A phenylalanine on one strand of the target is the landmark of this site, with side chains from all three CDRs of the starting nanobody gathered around it. The target is a bacterial DUF6265 domain-containing protein, possibly a single domain of it.

Target sequence: MIVLLSAVNACTESKIDNFSFLEGIWKVENKELYESWEKTDSVTLSGSGYKMVNGKKMIHEQLTLTFTDSSVIYAAQVMDQNEGKAIPFTLNSSEKDVISFENPKHDFPQKIQYNQVHADTLLVNVLGSDNKGFSLKLIRVHR

Starting nanobody: QVQLQESGGGLVQPGGSLRLSCAASGTSGVILLMGWYRQAPGKERELVASISIVDDANYAESVEGRFTISRDNVKNTLYLQMNSLKPEDTAMYYCRDMMYGSWGQGTQVTVSS

Backbone model:
Amino acid sequence: MIVLLSAVNACTESKIDNFSFLEGIWKVENKELYESWEKTDSVTLSGSGYKMVNGKKMIHEQLTLTFTDSSVIYAAQVMDQNEGKAIPFTLNSSEKDVISFENPKHDFPQKIQYNQVHADTLLVNVLGSDNKGFSLKLIRVHR
Amino acid sequence: QVQLQESGGGLVQPGGSLRLSCAASGTSGVILLMGWYRQAPGKERELVASISIVDDANYAESVEGRFTISRDNVKNTLYLQMNSLKPEDTAMYYCRDMMYGSWGQGTQVTVSS
Repeated sequence: MIVLLSAVNACTESKIDNFSFLEGIWKVENKELYESWEKTDSVTLSGSGYKMVNGKKMIHEQLTLTFTDSSVIYAAQVMDQNEGKAIPFTLNSSEKDVISFENPKHDFPQKIQYNQVHADTLLVNVLGSDNKGFSLKLIRVHR
Repeated sequence: QVQLQESGGGLVQPGGSLRLSCAASGTSGVILLMGWYRQAPGKERELVASISIVDDANYAESVEGRFTISRDNVKNTLYLQMNSLKPEDTAMYYCRDMMYGSWGQGTQVTVSS
């Protein structure tokens, strides 16, 4: 029983550990725009999108990754928009070349993709139904 | 709530040019993706062009090469330069914050001889 419980916990913790590269502070190349992530419990990464204005952090977006037995849910809650409701995106585990969070019923975006191209560099794709959209290049901020 | 106000529409002859502007206000955050949509009488709104905070632009096939989208992030203003206008470009043009769905009131563009 203990071994079985440890195996189940290890599988869940192994899945979140595959996303540990997100932890830290990331800056959009050439912009004072930031995205930060931290592990807040054994099944949750919590993040925020923010800008720096006169030395003050101004959060515009709250983010979570929630790990369950069957799925990974990326949720975005935008300050000042959508009455504060979070928009969920589900990991497409069949996609092997990029981490892709998808909500095909959403108007835009329908996909949010993370690709770590170097240890210090993320490419984030924000895509609509025709796979058109935009990309952000995020550079890790070393503390 | 983001407030969007379009301007710059008008009547123009075929082959002419217009420049639309959209002023955004009422936001403490960042507008990551903005776009211009248009709606001709009896038709659905369609995306004409979009531009990201890092100036990545996309265009509808029908306007590519003729229209140029741009933004001024200091003034928080979106622009659409429309050249070589055709009668089929006649529509009400709308500015949108595409990440969050906010719309402007629209500005009419009419292309006729």

Residues are numbered sequentially along each chain, not by an antibody scheme. Every structure and binding effect here is a computed prediction, not an experimental result.

That phenylalanine is the target's Phe134, which the binder meets with Leu32, Leu33, Ser52 and Met99. Each mutant is built on, and compared with, the leading design at the time, called the template.

## Mutant 1: G29L

G29L, in CDR1, reduces predicted binding. Gly29 only grazes the target's Lys51 and His60, and with leucine the binder can no longer be placed reliably, so there are no new contacts to interpret. The starting design remains the template.

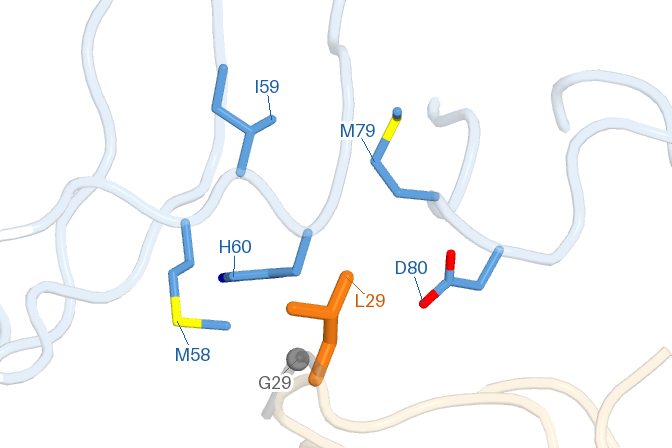
G29L near the target's Met58, Ile59, His60, Met79 and Asp80, with the old side chain gray, the new one orange and target residues blue. In every panel, a dashed line is a polar contact in that particular model; some don't hold up in repeat predictions, and the text doesn't count them.

## Mutant 2: L33Y

With L33Y, also in CDR1, predicted binding is greatly improved. The binder's Leu33 lies against the target's Phe108 and Phe134; tyrosine keeps both and also reaches Gly133. A broad aromatic ring plausibly suits the two phenylalanines, and glycine, having no side chain, allows a close approach. Tyr33 joins the template.

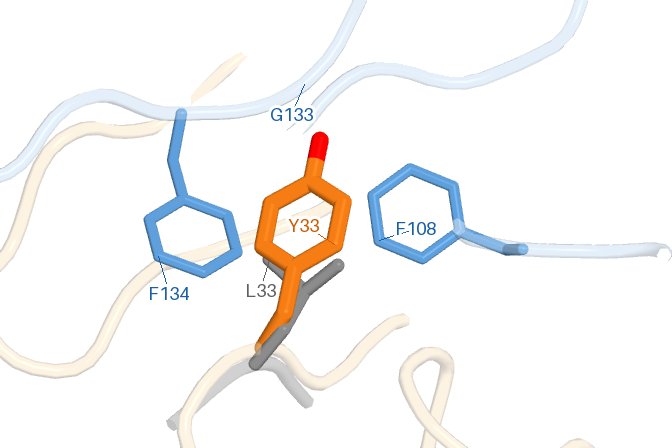
L33Y with the target's Phe108, Gly133 and Phe134.

## Mutant 3: S28G

S28G leaves predicted binding essentially unchanged. In CDR1, Ser28 hydrogen-bonds to the target's Asp80 through both side chain and backbone, whereas glycine makes a backbone hydrogen bond to the target's Lys51 instead. The serine hydroxyl therefore seems dispensable. The template keeps Ser28.

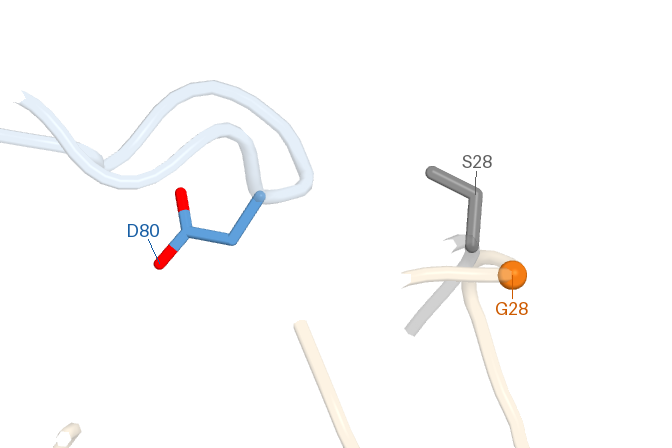
S28G beside the target's Asp80.

## Mutant 4: L32P

L32P is predicted to destabilize the complex severely. Proline still touches the target's Phe134, as leucine does, and the binder's Asp55 gains a salt bridge to Lys31. However, binder residues Val30, Ile53 and Met99 lose their contacts with the target's Leu33, Lys31 and Val126, respectively. Proline's constrained backbone may reshape CDR1 and disturb its neighbors. Leu32 stays.

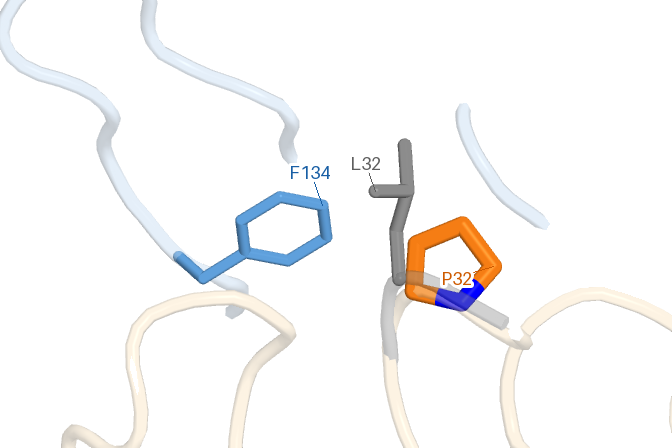
L32P against the target's Phe134.

## Mutant 5: G29L

On the Tyr33 template, G29L ranks far lower. Glycine skims the target's Lys51, His60 and Asp80, while leucine finds no lasting partner. The binder's Ser28, Val30 and Leu32 lose hold of the target's Asp80, Leu33 and Phe134. New contacts form elsewhere, including binder Ile31 with target His60, suggesting that the loop shifts unprofitably. The change is dropped.

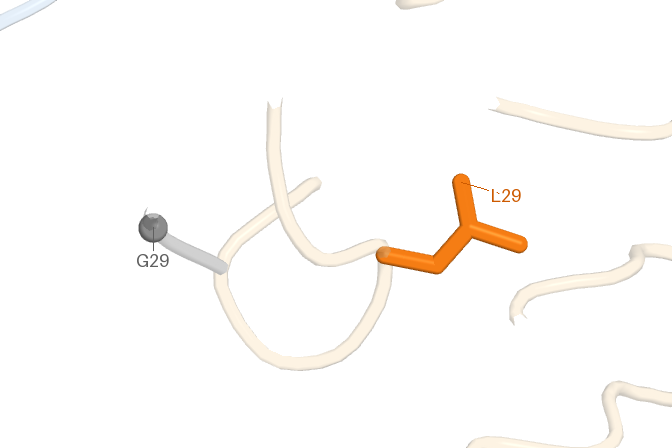
G29L, with the old binder laid onto the new pose and no target residue near enough to draw.

## Mutant 6: G29F and V30L

G29F with V30L ranks about level with the template. Phe29 spreads across the target's Lys51, Met58, Ile59 and His60, far more surface than glycine covers, but Leu30 only brushes the target's Leu33, which valine sits against. The binder's Ser28, Ile53 and Val54 also lose contacts. Gains and losses may cancel, and neither change is kept.

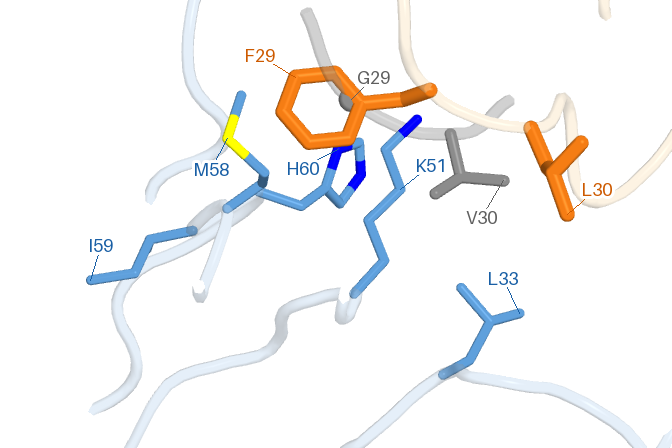
G29F and V30L with the target's Leu33, Lys51, Met58, Ile59 and His60.

## Mutant 7: V30P and I53F

Combining V30P and I53F makes no appreciable difference in silico. Pro30 keeps valine's contact with the target's Leu33 and adds His60. In CDR2, Phe53 still meets that leucine, but rests against the target's Lys31 in place of isoleucine's backbone hydrogen bond to it. Their separate effects are unknown, and the template stands.

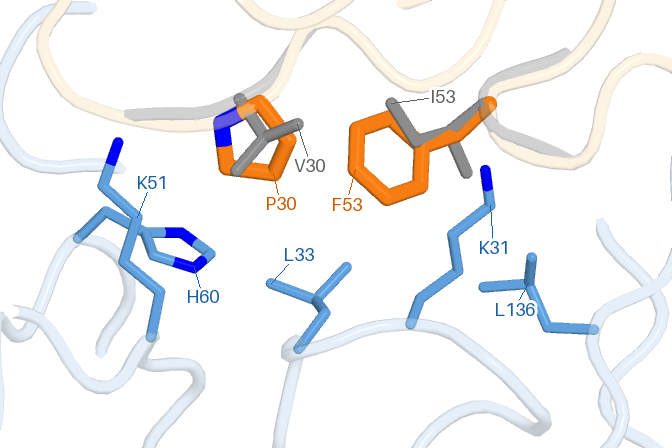
V30P and I53F with the target's Lys31, Leu33, Lys51, His60 and Leu136.

## Mutant 8: S28L and I53R

The pair S28L and I53R underperforms badly in silico. Ser28 and Ile53 hydrogen-bond to the target's Asp80 and Lys31, but the mutant has no dependable binding mode. Arginine might be repelled by that lysine, although the leucine could equally be responsible. Both are discarded.

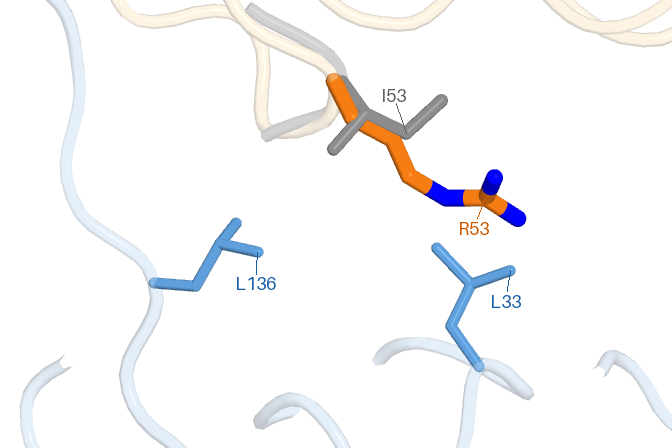
I53R near the target's Leu33 and Leu136, with the mutant laid onto the earlier design's pose.

## Mutant 9: G29Y and S52T

G29Y together with S52T is far inferior by the score. Where glycine makes only glancing contact, Tyr29 forms a backbone hydrogen bond to the target's Lys51. In CDR2, Thr52 touches the target's Phe134 as serine does. The binder's Val2 and Thr27 gain contacts, but Ser28 loses Asp80, Leu32 loses Phe134 and Tyr33 loses Gly133. The binder may be tilting away from the aromatic patch, through either change. Neither is retained.

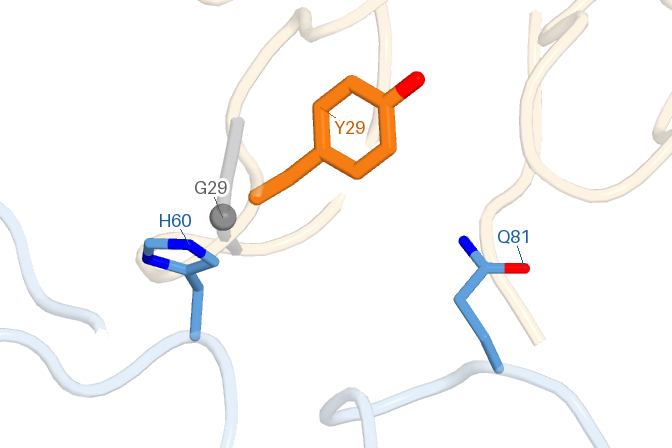
G29Y near the target's His60 and Gln81.

## Mutant 10: Y33K

Y33K sharply reduces predicted binding. Tyrosine covers the target's Phe108, Gly133 and Phe134, whereas the lysine mutant yields no trustworthy complex. A flexible, charged side chain is probably a poor match for a patch that accepts leucine and favors tyrosine. Tyr33 stays.

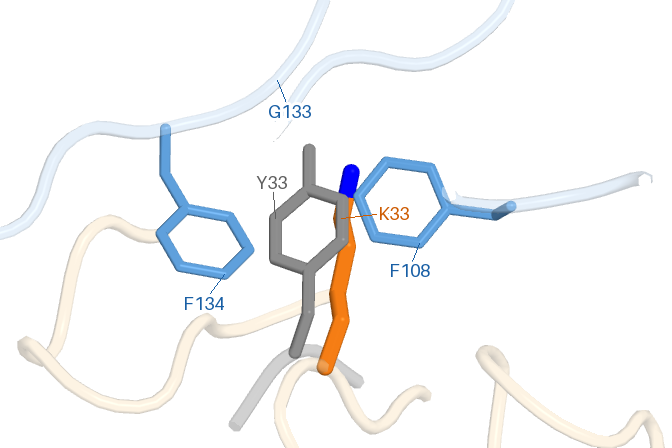
Y33K with the target's Phe108, Gly133 and Phe134.

## Mutant 11: S52Y and Y100W

S52Y plus Y100W ranks far below the template. Ser52 sits against the target's Phe134, and Tyr100, in CDR3, against its Val78 and Gln81. With both enlarged, the binder's placement becomes uncertain. Crowding is plausible at either position, and the pair is set aside.

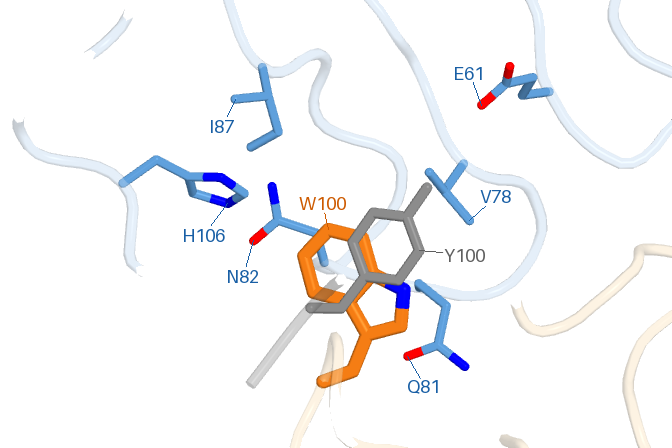
Y100W among the target's Glu61, Val78, Gln81, Asn82, Ile87 and His106.

## Mutant 12: V30P and M34L

V30P paired with M34L is predicted to stabilize the complex. Proline again adds the target's His60 to valine's contact with the target's Leu33, and may stiffen CDR1. Neither methionine nor leucine at binder position 34 engages the target consistently, so any effect there is probably internal. Neither change is tested alone, so the credit cannot be divided. Both enter the template.

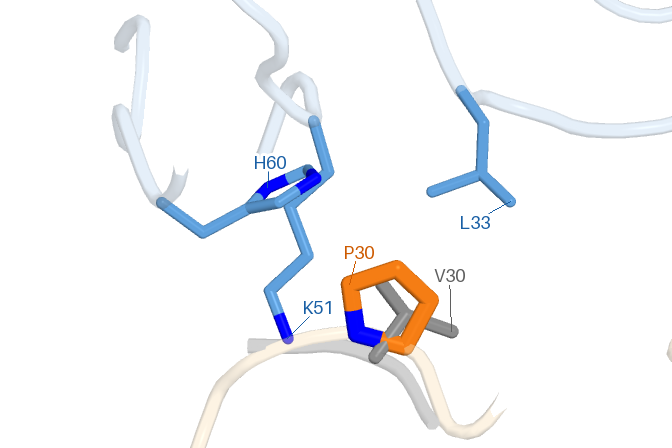
V30P with the target's Leu33, Lys51 and His60.

## Mutant 13: V54L

Predicted binding is greatly reduced by V54L, in CDR2. Leucine keeps valine's contact with the target's Leu136 and adds Lys31, but the backbone hydrogen bond from binder Ile53 to that lysine disappears. The longer side chain may displace the loop. Mutant 7 lacks the same bond without penalty, so its loss is an incomplete explanation. Val54 stays.

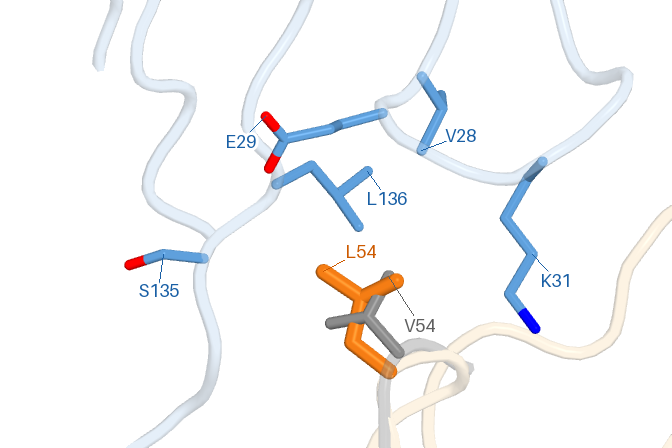
V54L with the target's Val28, Glu29, Lys31, Ser135 and Leu136.

## Mutant 14: I53E

I53E ranks much lower. Glutamate replaces isoleucine's backbone hydrogen bond to the target's Lys31 with a salt bridge. Meanwhile, binder Val54 leaves the target's Leu136, and Met99 leaves Phe108 and Val126, although Met98 picks up Phe108. The charge pair apparently cannot repay the disrupted hydrophobic packing. Ile53 is retained.

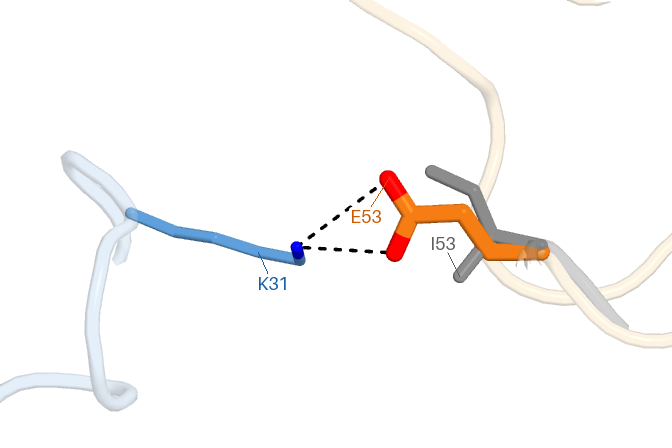
I53E and the target's Lys31, with the old binder laid onto the new pose.

## Mutant 15: G29L

Made on the template carrying Pro30, Tyr33 and Leu34, G29L outperforms it in silico. Glycine only skirts the target's His60 and Asp80, while leucine settles against His60, Val78 and Gln81, though binder Met99 loses the target's Val126. This template differs from that of mutant 5 only by V30P and M34L, which together may shape CDR1 so that leucine points at the target. Leu29 is kept.

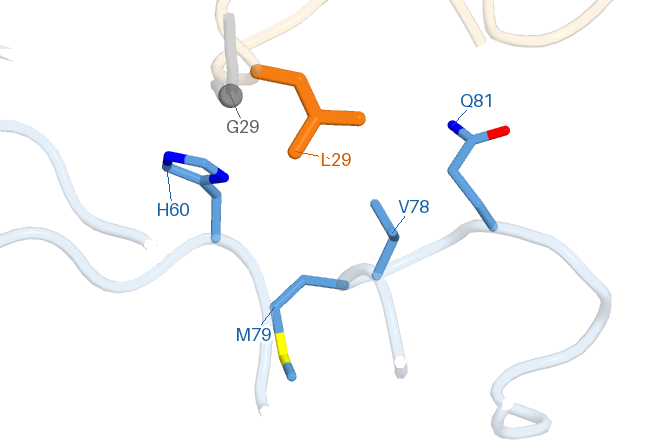
G29L with the target's His60, Val78, Met79 and Gln81.

## What the target wants

The best design carries G29L, V30P, L33Y and M34L. It ranks far higher than the start, and its interface is predicted with confidence.

Final nanobody: QVQLQESGGGLVQPGGSLRLSCAASGTSLPILYLGWYRQAPGKERELVASISIVDDANYAESVEGRFTISRDNVKNTLYLQMNSLKPEDTAMYYCRDMMYGSWGQGTQVTVSS

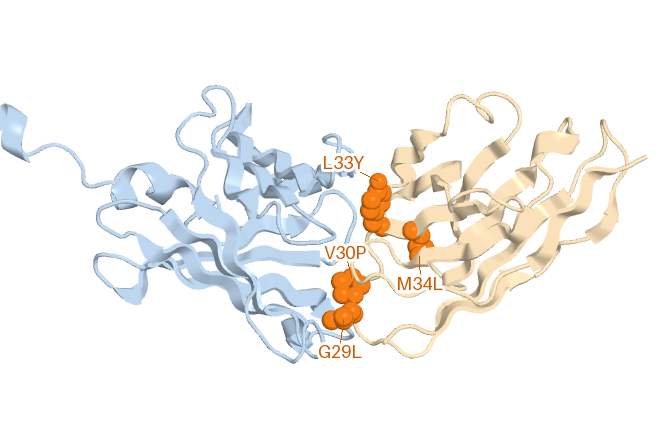
The final complex, with the target pale blue, the binder pale orange and side chains that differ from the start as orange spheres.

The predictions favor an aromatic residue at binder position 33, against the target's Phe108, Gly133 and Phe134, supported by hydrophobic Leu32 and Met99 and small Ser52. Around the target's His60, Val78 and Gln81, they favor the binder's Pro30, Tyr100 and Leu29, the last only once Pro30 and Leu34 are present. In CDR2, they favor uncharged Ile53, with its backbone bonded to the target's Lys31, and compact Val54 against the target's Leu136. Position 28 tolerates serine or glycine.

They disfavor lysine at binder position 33, proline at 32, glutamate at 53 and leucine at 54, as well as the pairs S28L with I53R, G29Y with S52T, and S52Y with Y100W. In these models, a new contact seldom pays when it unsettles the hydrophobic packing already in place.